# A nanobody against the helical face of a DUF86 protein

The starting design is a nanobody that lays its CDR3 across the helices of a DUF86 domain-containing protein from Actinomycetaceae, with CDR1 touching one edge.

Target sequence: MAPPTDPRIVAEALNELADTVAYIVSHGRDTFLARSAESELLYLASCQVVIRLHAMIEDLPKELTISWSDLPLGQVRGMRNRLAHGYLDIDEQMLWKTLANDTLPLITAILARIEE

Starting nanobody: QVQLVESGGGSVQAGGSLRLSCAASGQTSSVYRYGWFRQAPGKEREGVAALSTSRGSTYYADSVKGRFTVSLDNAKNTVYLQMNSLKPEDTALYYCAASFLDISIWYKDFAYSYWGQGTQVTVSA

Backbone model:
């Protein structure tokens, strides 16, 4: 297995991902769910957010993350696994709620833990 | 964890001034942005002003630009909102907020993870 990535490199990537999340969320729920060409691109970008978030968490040293049992890391893995089995099976409303309500708080919590 | 405690609210006649303070404690070295929001009765909470701790940049809603100034005293970990030329439309509960995220959007409440309890500002005609 490849060695874990320097947590500071992961933190930089997480900040860039957060900017993408904020951009998606700034469009609002109605635009995200409109079933337009724009909403299809936002949906695909949101799937990539989940995939990359999971990868960034997996790149952190296990010694660091083993103590993070209070963070919903299993939920991120579960959602990424659903994407791997059928990318069109993820409910648009569920994905919107994940990005709008859960993703920035999780990134914030991870960044706080890396700085500890 | 960041704790935020606002103060300095009160009643003032139109045209007057107030300075709000927000004392921050806890993981303040991780804060990349402080923001001020307000919520008038029956309205949605709106971003008023923000300050980036890394760049020193300040941001303002059009409705307050030129009248309000946000600043940070790093030594005291205290954020200020100087409000001049107050109008009755400025009447609201004012909140201080903090974010660890270094992102572009400053005016949306979803960008901030830590919030104070608010301080009331009332501007009479």
């Amino acid at each position: 297995m490849a060695p874990p990535t320097d947590p500071r490199i992961v933190a930089e990537a997480l900040n860039e991902l957060a900017d993408t999340v904020a951009y998606i969320v700034s469009h609002g729920r109605d635009t995200f769910l409109a079933r337009s060409a724009e909403s299809e691109l936002l949906y695909l970008a949101s799937c990539q957010v989940v995939i990359r978030l999971h990868a960034m968490i997996e790149d952190l040293p296990k010694e660091l993350t083993i103590s993070w049992s209070d963070l919903p890391l299993g939920q991120v893995r579960g959602m990424r696994n659903r994407l791997a089995h059928g990318y069109l099976d993820i409910d648009e409303q569920m994905l919107w709620k994940t990005l709008a309500n859960d993703t920035l708080p999780l990134i914030t919590a991870i960044l706080a833990r890396i700085e500890e | 964890q960041v704790q935020l405690v606002e103060s300095g609210g009160g009643s003032v006649q139109a045209g007057g001034s107030l300075r709000l303070s927000c004392a921050a404690s806890g993981q303040t070295s991780s804060v990349y942005r402080y923001g001020w929001f307000r919520q008038a009765p029956g309205k949605e909470r709106e971003g008023v002003a923000a300050l980036s701790t890394s760049r020193g940049s300040t941001y303002y809603a059009d409705s307050v630009k030129g009248r309000f100034t946000v600043s940070l005293d790093n030594a005291k970990n205290t954020v200020y909102l100087q409000m001049n030329s107050l109008k009755p439309e400025d009447t609201a509960l004012y909140y201080c907020a903090a974010s660890f995220l270094d992102i572009s959007i400053w005016y949306k409440d979803f960008a901030y993870s830590y919030w104070g309890q608010g301080t009331q500002v009332t501007v009479s005609a």

Numbering is sequential along each chain, not an antibody scheme, and residues are the nanobody's unless marked as the target's. F100, L101 and F110 cover target L104, T108 and A112, while D102 through I105 follow target N15, A18, D19 and A22. All structures and binding effects here are computed, not measured. Each variant is built from and compared with the reference, the best design so far.

## L101F, D102E and I105V

L101 rests on target L104 and T108, D102 makes a backbone hydrogen bond to target N15, and I105 meets target A22. Computed against the reference, these substitutions are negative for binding. No reliable pose emerges to explain why.

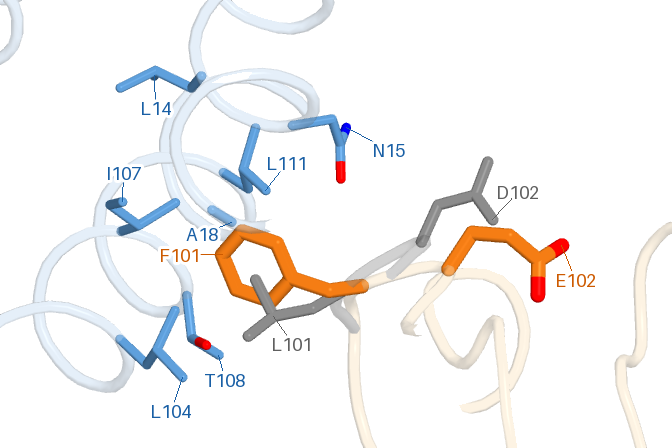
L101F and D102E on the earlier pose near target N15, L104 and T108, with old side chains gray, new ones orange and target residues blue. These views use one predicted model apiece and draw its polar contacts as dashes; the text follows the consensus of the predictions, so the two can differ.

## S30R, F110Y and A111I

S30 hydrogen-bonds to target E115, F110 covers target A22, V25, S26 and L104, and A111 has no steady partner. With these substitutions, predicted binding improves, and this becomes the reference.

The pose shifts. R30 forms a salt bridge with target E115, despite lying against the like-charged target R8. Y110 sits on target L104 and P105, with a backbone hydrogen bond to target T108, which I111 grazes. F100 trades target T108 for N15, L111 and E115, and L101 leaves target L104 and T108. The charge pair and the new seating may both help, but no substitution is isolated.

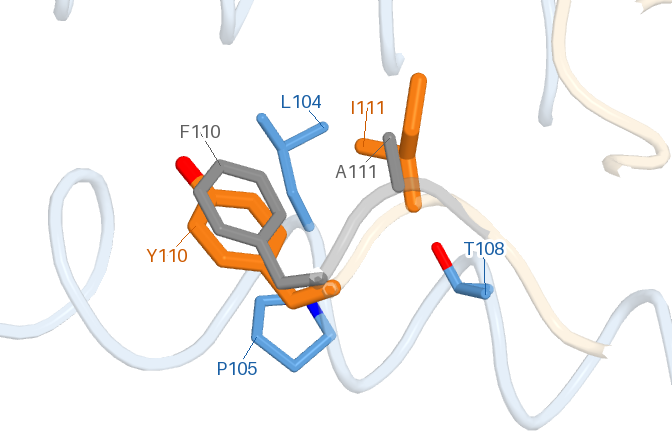
F110Y and A111I near target L104, P105 and T108, with the old binder laid onto the new pose.

## S113A

S113 now only brushes target T108 and A112. Under S113A, the modelled interaction is essentially undisturbed, and the reference stays. Alanine brushes the same residues, suggesting that the hydroxyl is dispensable in this pose.

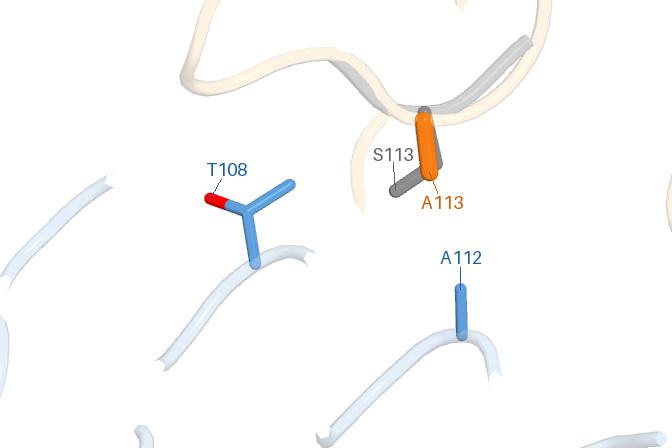
S113A beside target T108 and A112.

## R30F, F100V and I105N

R30 pairs with target E115, F100 lies against target L111, A112 and E115, and I105 covers target A22. Compared with the reference, the computed result is strongly negative for binding. The pose is uncertain, but removing a charge and two hydrophobic supports could explain the loss.

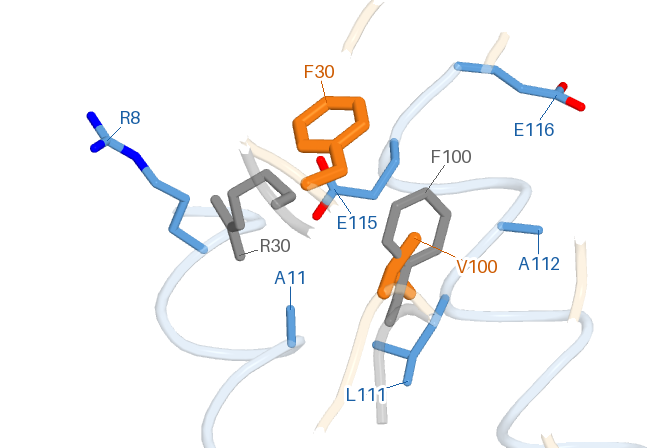
F100V and R30F on the earlier pose near target R8, L111 and E115.

## L101Y

L101 nestles among target N15, A18 and L111. With tyrosine there, predicted binding suffers badly. No dependable pose remains; the larger, polar-tipped ring probably does not fit between the helices.

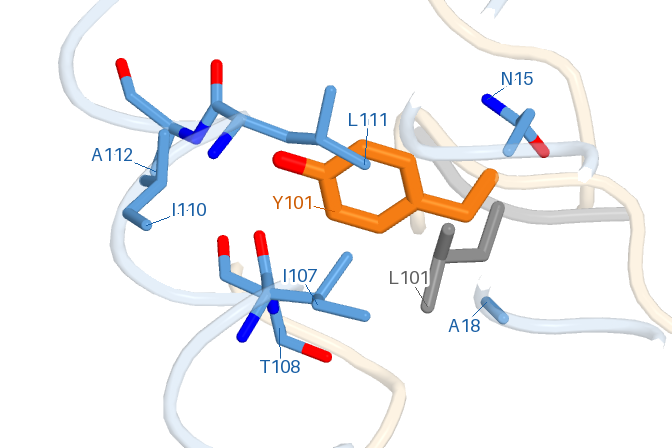
L101Y on the earlier pose near target N15, A18 and L111.

## Q27R, I103H and Y110M

Q27 hydrogen-bonds to the backbone of target E115, I103 contacts target A18, D19 and L104, and Y110 covers target L104 and P105. These substitutions severely undermine the predicted interaction. The placement is unresolved, though polar histidine on a largely hydrophobic patch is one suspect.

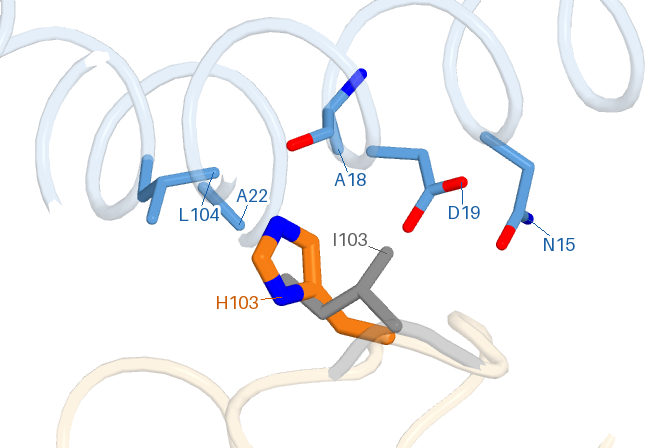
I103H on the earlier pose near target A18, D19 and L104.

## F100V, I103L and S113D

F100 leans on target L111, A112 and E115, I103 spans target A18, D19 and L104, and S113 skims target T108 and A112. Against the reference, this variant computes as strongly negative for binding. Without a trustworthy pose, altered hydrophobic shapes and the added charge both remain possible causes.

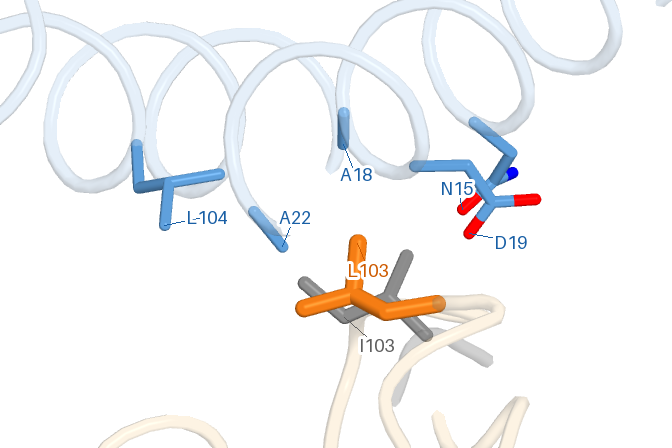
I103L beside target A18, D19 and L104.

## F100L

F100 contacts target L111, A112 and E115 and makes a backbone hydrogen bond to target N15. With leucine, predicted binding improves, giving a new reference. The same contacts persist, so they do not explain the gain; perhaps leucine settles more easily against the helix.

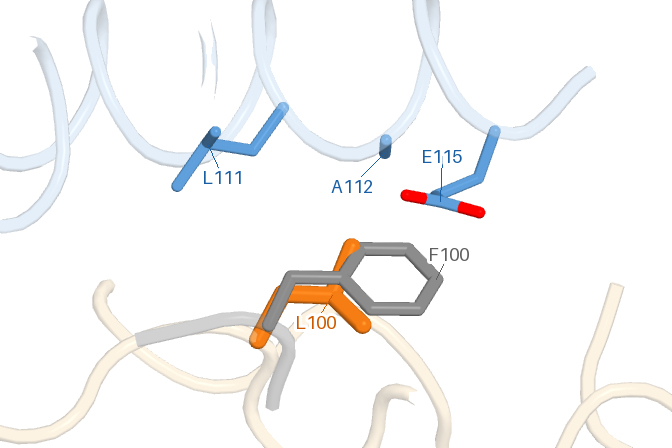
F100L beside target L111, A112 and E115.

## L100R

L100 occupies that same patch of target L111, A112 and E115. Owing to L100R, the modelled interaction is greatly undermined. Arginine keeps the backbone bond but loses target A112, and L101 moves from target A18 toward T108. A long, charged side chain seems to disrupt the packing, even with target E115 nearby.

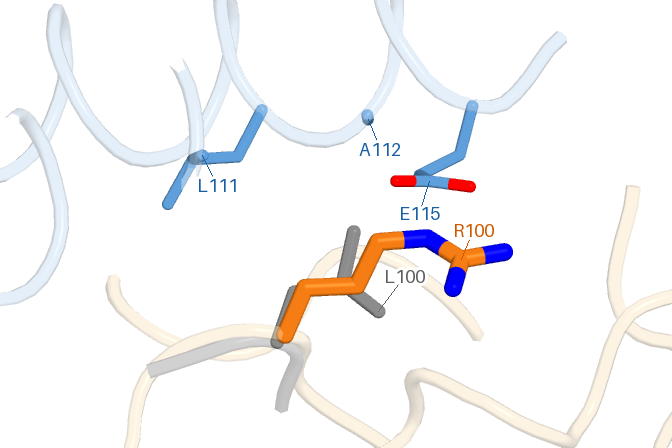
L100R beside target L111, A112 and E115.

## Y32K, S52Y and S113A

Y32 grazes target N15, S52 has no stable contact, and S113 skims target T108 and A112. Computed against the reference, the combination is negative for binding. Neither K32 nor Y52 engages the target, and R30 stops packing against target R8. Since S113A alone is neutral earlier, the other two are likelier causes.

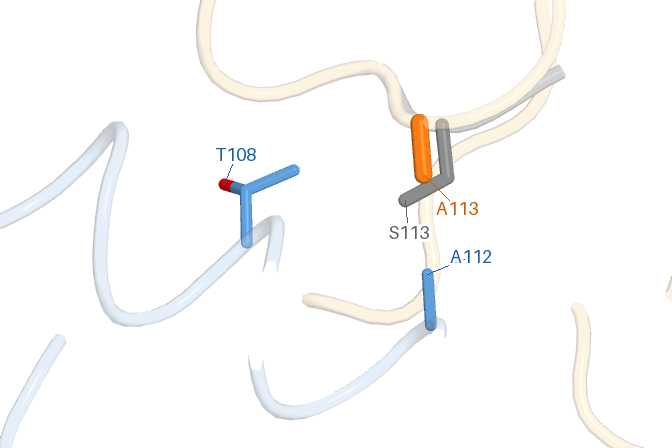
S113A near target T108 and A112.

## I111N

I111 makes only glancing contact with target T108. With asparagine there, predicted binding suffers greatly, and no credible pose is found. So slight a contact hardly explains this; isoleucine may instead support the fold of CDR3.

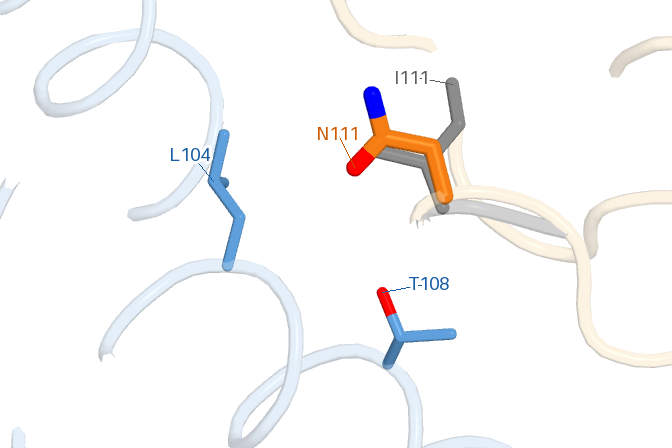
I111N on the earlier pose near target L104 and T108.

## R30F, L101Y and Y114H

R30 pairs with target E115, L101 sits among target N15, A18 and L111, and Y114 brushes target A112 and E115. Together, the substitutions severely undermine the expected interaction and leave the pose undefined. L101Y, already damaging alone, could be sufficient.

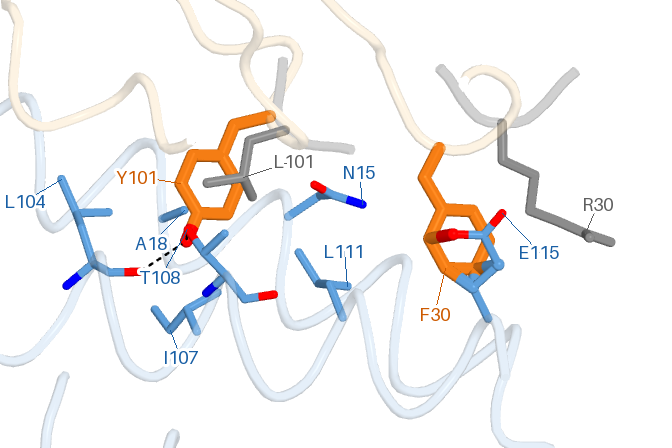
L101Y and R30F near target A18, L111 and E115.

## R33Q, W106Y and S113A

R33 and W106 have no steady target contacts, and S113 lightly meets target T108 and A112. Computed against the reference, this variant is positive for binding, and all three substitutions carry forward.

The new side chains add no contacts, but R55 in CDR2 gains a salt bridge to target D19, while L101 releases target N15. The benefit looks indirect, possibly from loop adjustments around positions 33 and 106.

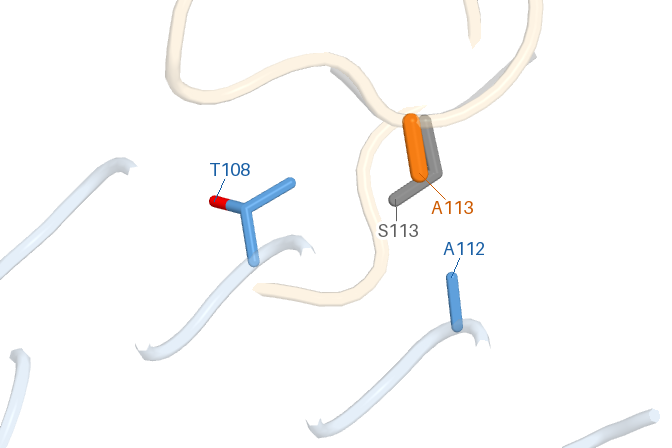
S113A alongside target T108 and A112.

## L100A, I105L and Y110F

L100 covers target L111 and A112, I105 meets target A22, and Y110 lies on target L104 and P105. With these substitutions, predicted binding suffers heavily. There is no convincing pose, though alanine may simply be too short at position 100.

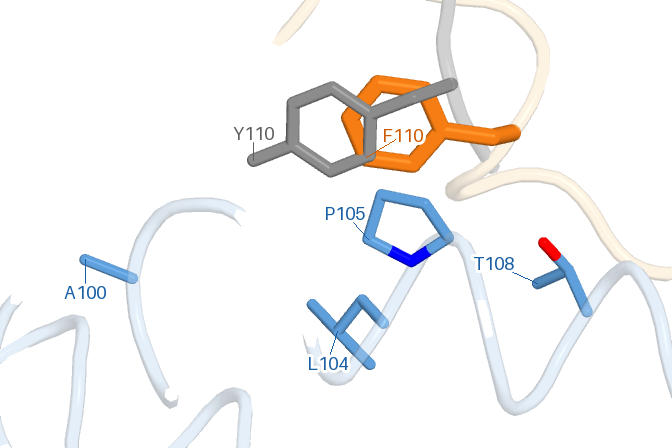
Y110F beside target L104, P105 and T108.

## R30F, D102E and I111P

R30 pairs with target E115, D102 makes its backbone bond to target N15, and I111 grazes target T108. These changes greatly undermine the modelled interaction. The pose is unclear, but phenylalanine cannot form the salt bridge and proline may distort CDR3.

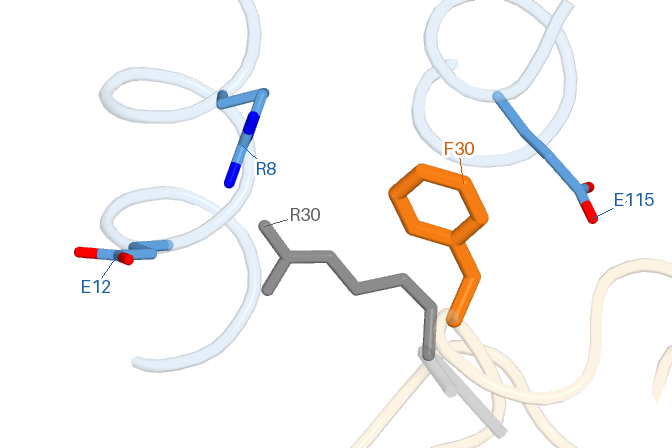
R30F near target R8, E12 and E115.

## Q27I, I105L and Y112V

Q27 bonds to the backbone of target E115, I105 rests on target A22, and Y112 brushes target T108. Relative to the reference, the computed effect is negative for binding. I27, L105 and V112 merely skim target E115, L104 and T108, respectively. L101 also loses target L111, and Y110 its backbone bond, suggesting a general loosening.

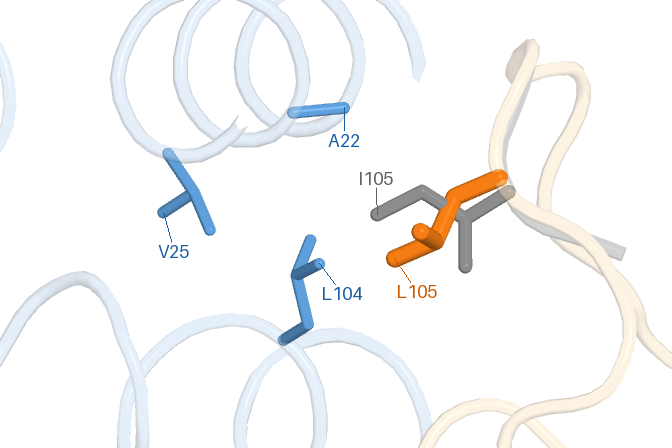
I105L near target A22, V25 and L104.

## Q27H, R30K and Y112T

Q27 and R30 both hold target E115, while Y112 just reaches target T108. With this set, predicted binding suffers sharply, and no reliable placement emerges. Keeping a positive charge at position 30 is apparently not enough in this combination.

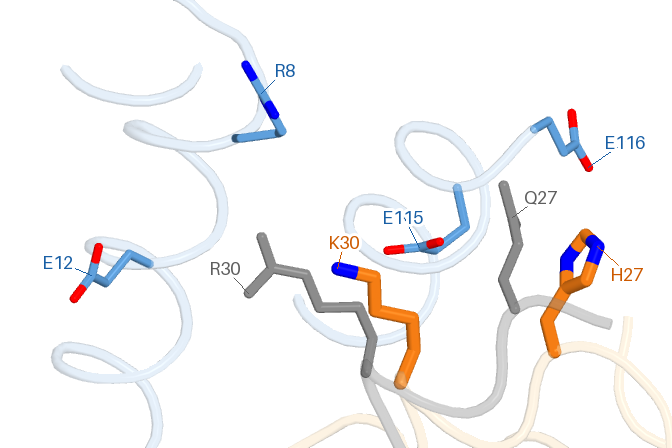
R30K and Q27H near target R8, E115 and E116.

## L100R, L101D and I111L

L100 and L101 together cover target A18, L111 and A112, and I111 skims target T108. Through these substitutions, the predicted interaction is severely undermined. The pose is unresolved, but burying two charges on a hydrophobic surface is probably costly, in keeping with L100R alone.

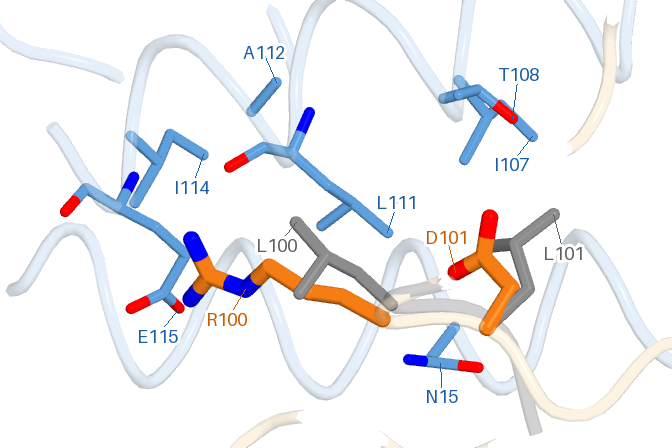
L101D and L100R on the earlier pose near target N15, L111 and A112.

## The final design and what this target favors

The best design is the one produced by R33Q, W106Y and S113A, and it also carries S30R, F100L, F110Y and A111I. Its predicted binding is far better than the starting design's, with moderate confidence in the modelled interface.

Final nanobody: QVQLVESGGGSVQAGGSLRLSCAASGQTSRVYQYGWFRQAPGKEREGVAALSTSRGSTYYADSVKGRFTVSLDNAKNTVYLQMNSLKPEDTALYYCAASLLDISIYYKDYIYAYWGQGTQVTVSA

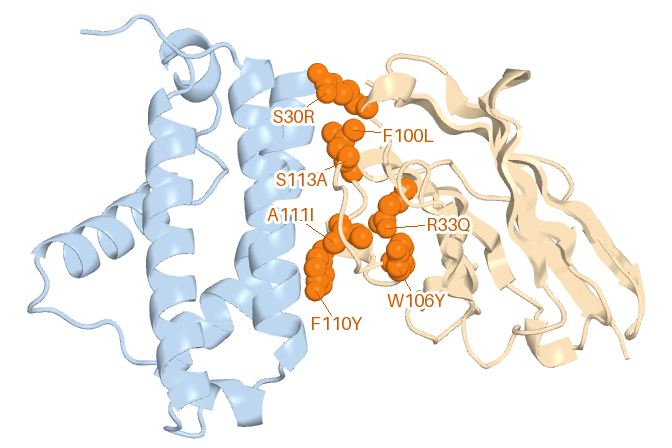
The final complex, with the target pale blue, the binder pale orange and side chains that differ from the start as orange spheres.

The predictions favor a hydrophobic CDR3 with medium-sized aliphatic side chains at its center. The clearest evidence concerns L100 and L101, over target A18, L111 and A112: leucine outperforms phenylalanine and arginine at 100, and tyrosine at 101. I103, I105 and Y110 extend the packing across target A22, L104 and P105, although these positions change only in combinations.

Polar contacts surround this core in the favored model. Q27 and R30 hold target E115, R55 pairs with target D19, and backbone hydrogen bonds engage target N15 and T108.

The predictions argue against charges or oversized rings in the core, and against assuming that conservative substitutions are harmless together. They also favor isoleucine over asparagine at 111, so a side chain can matter even when it scarcely reaches the target.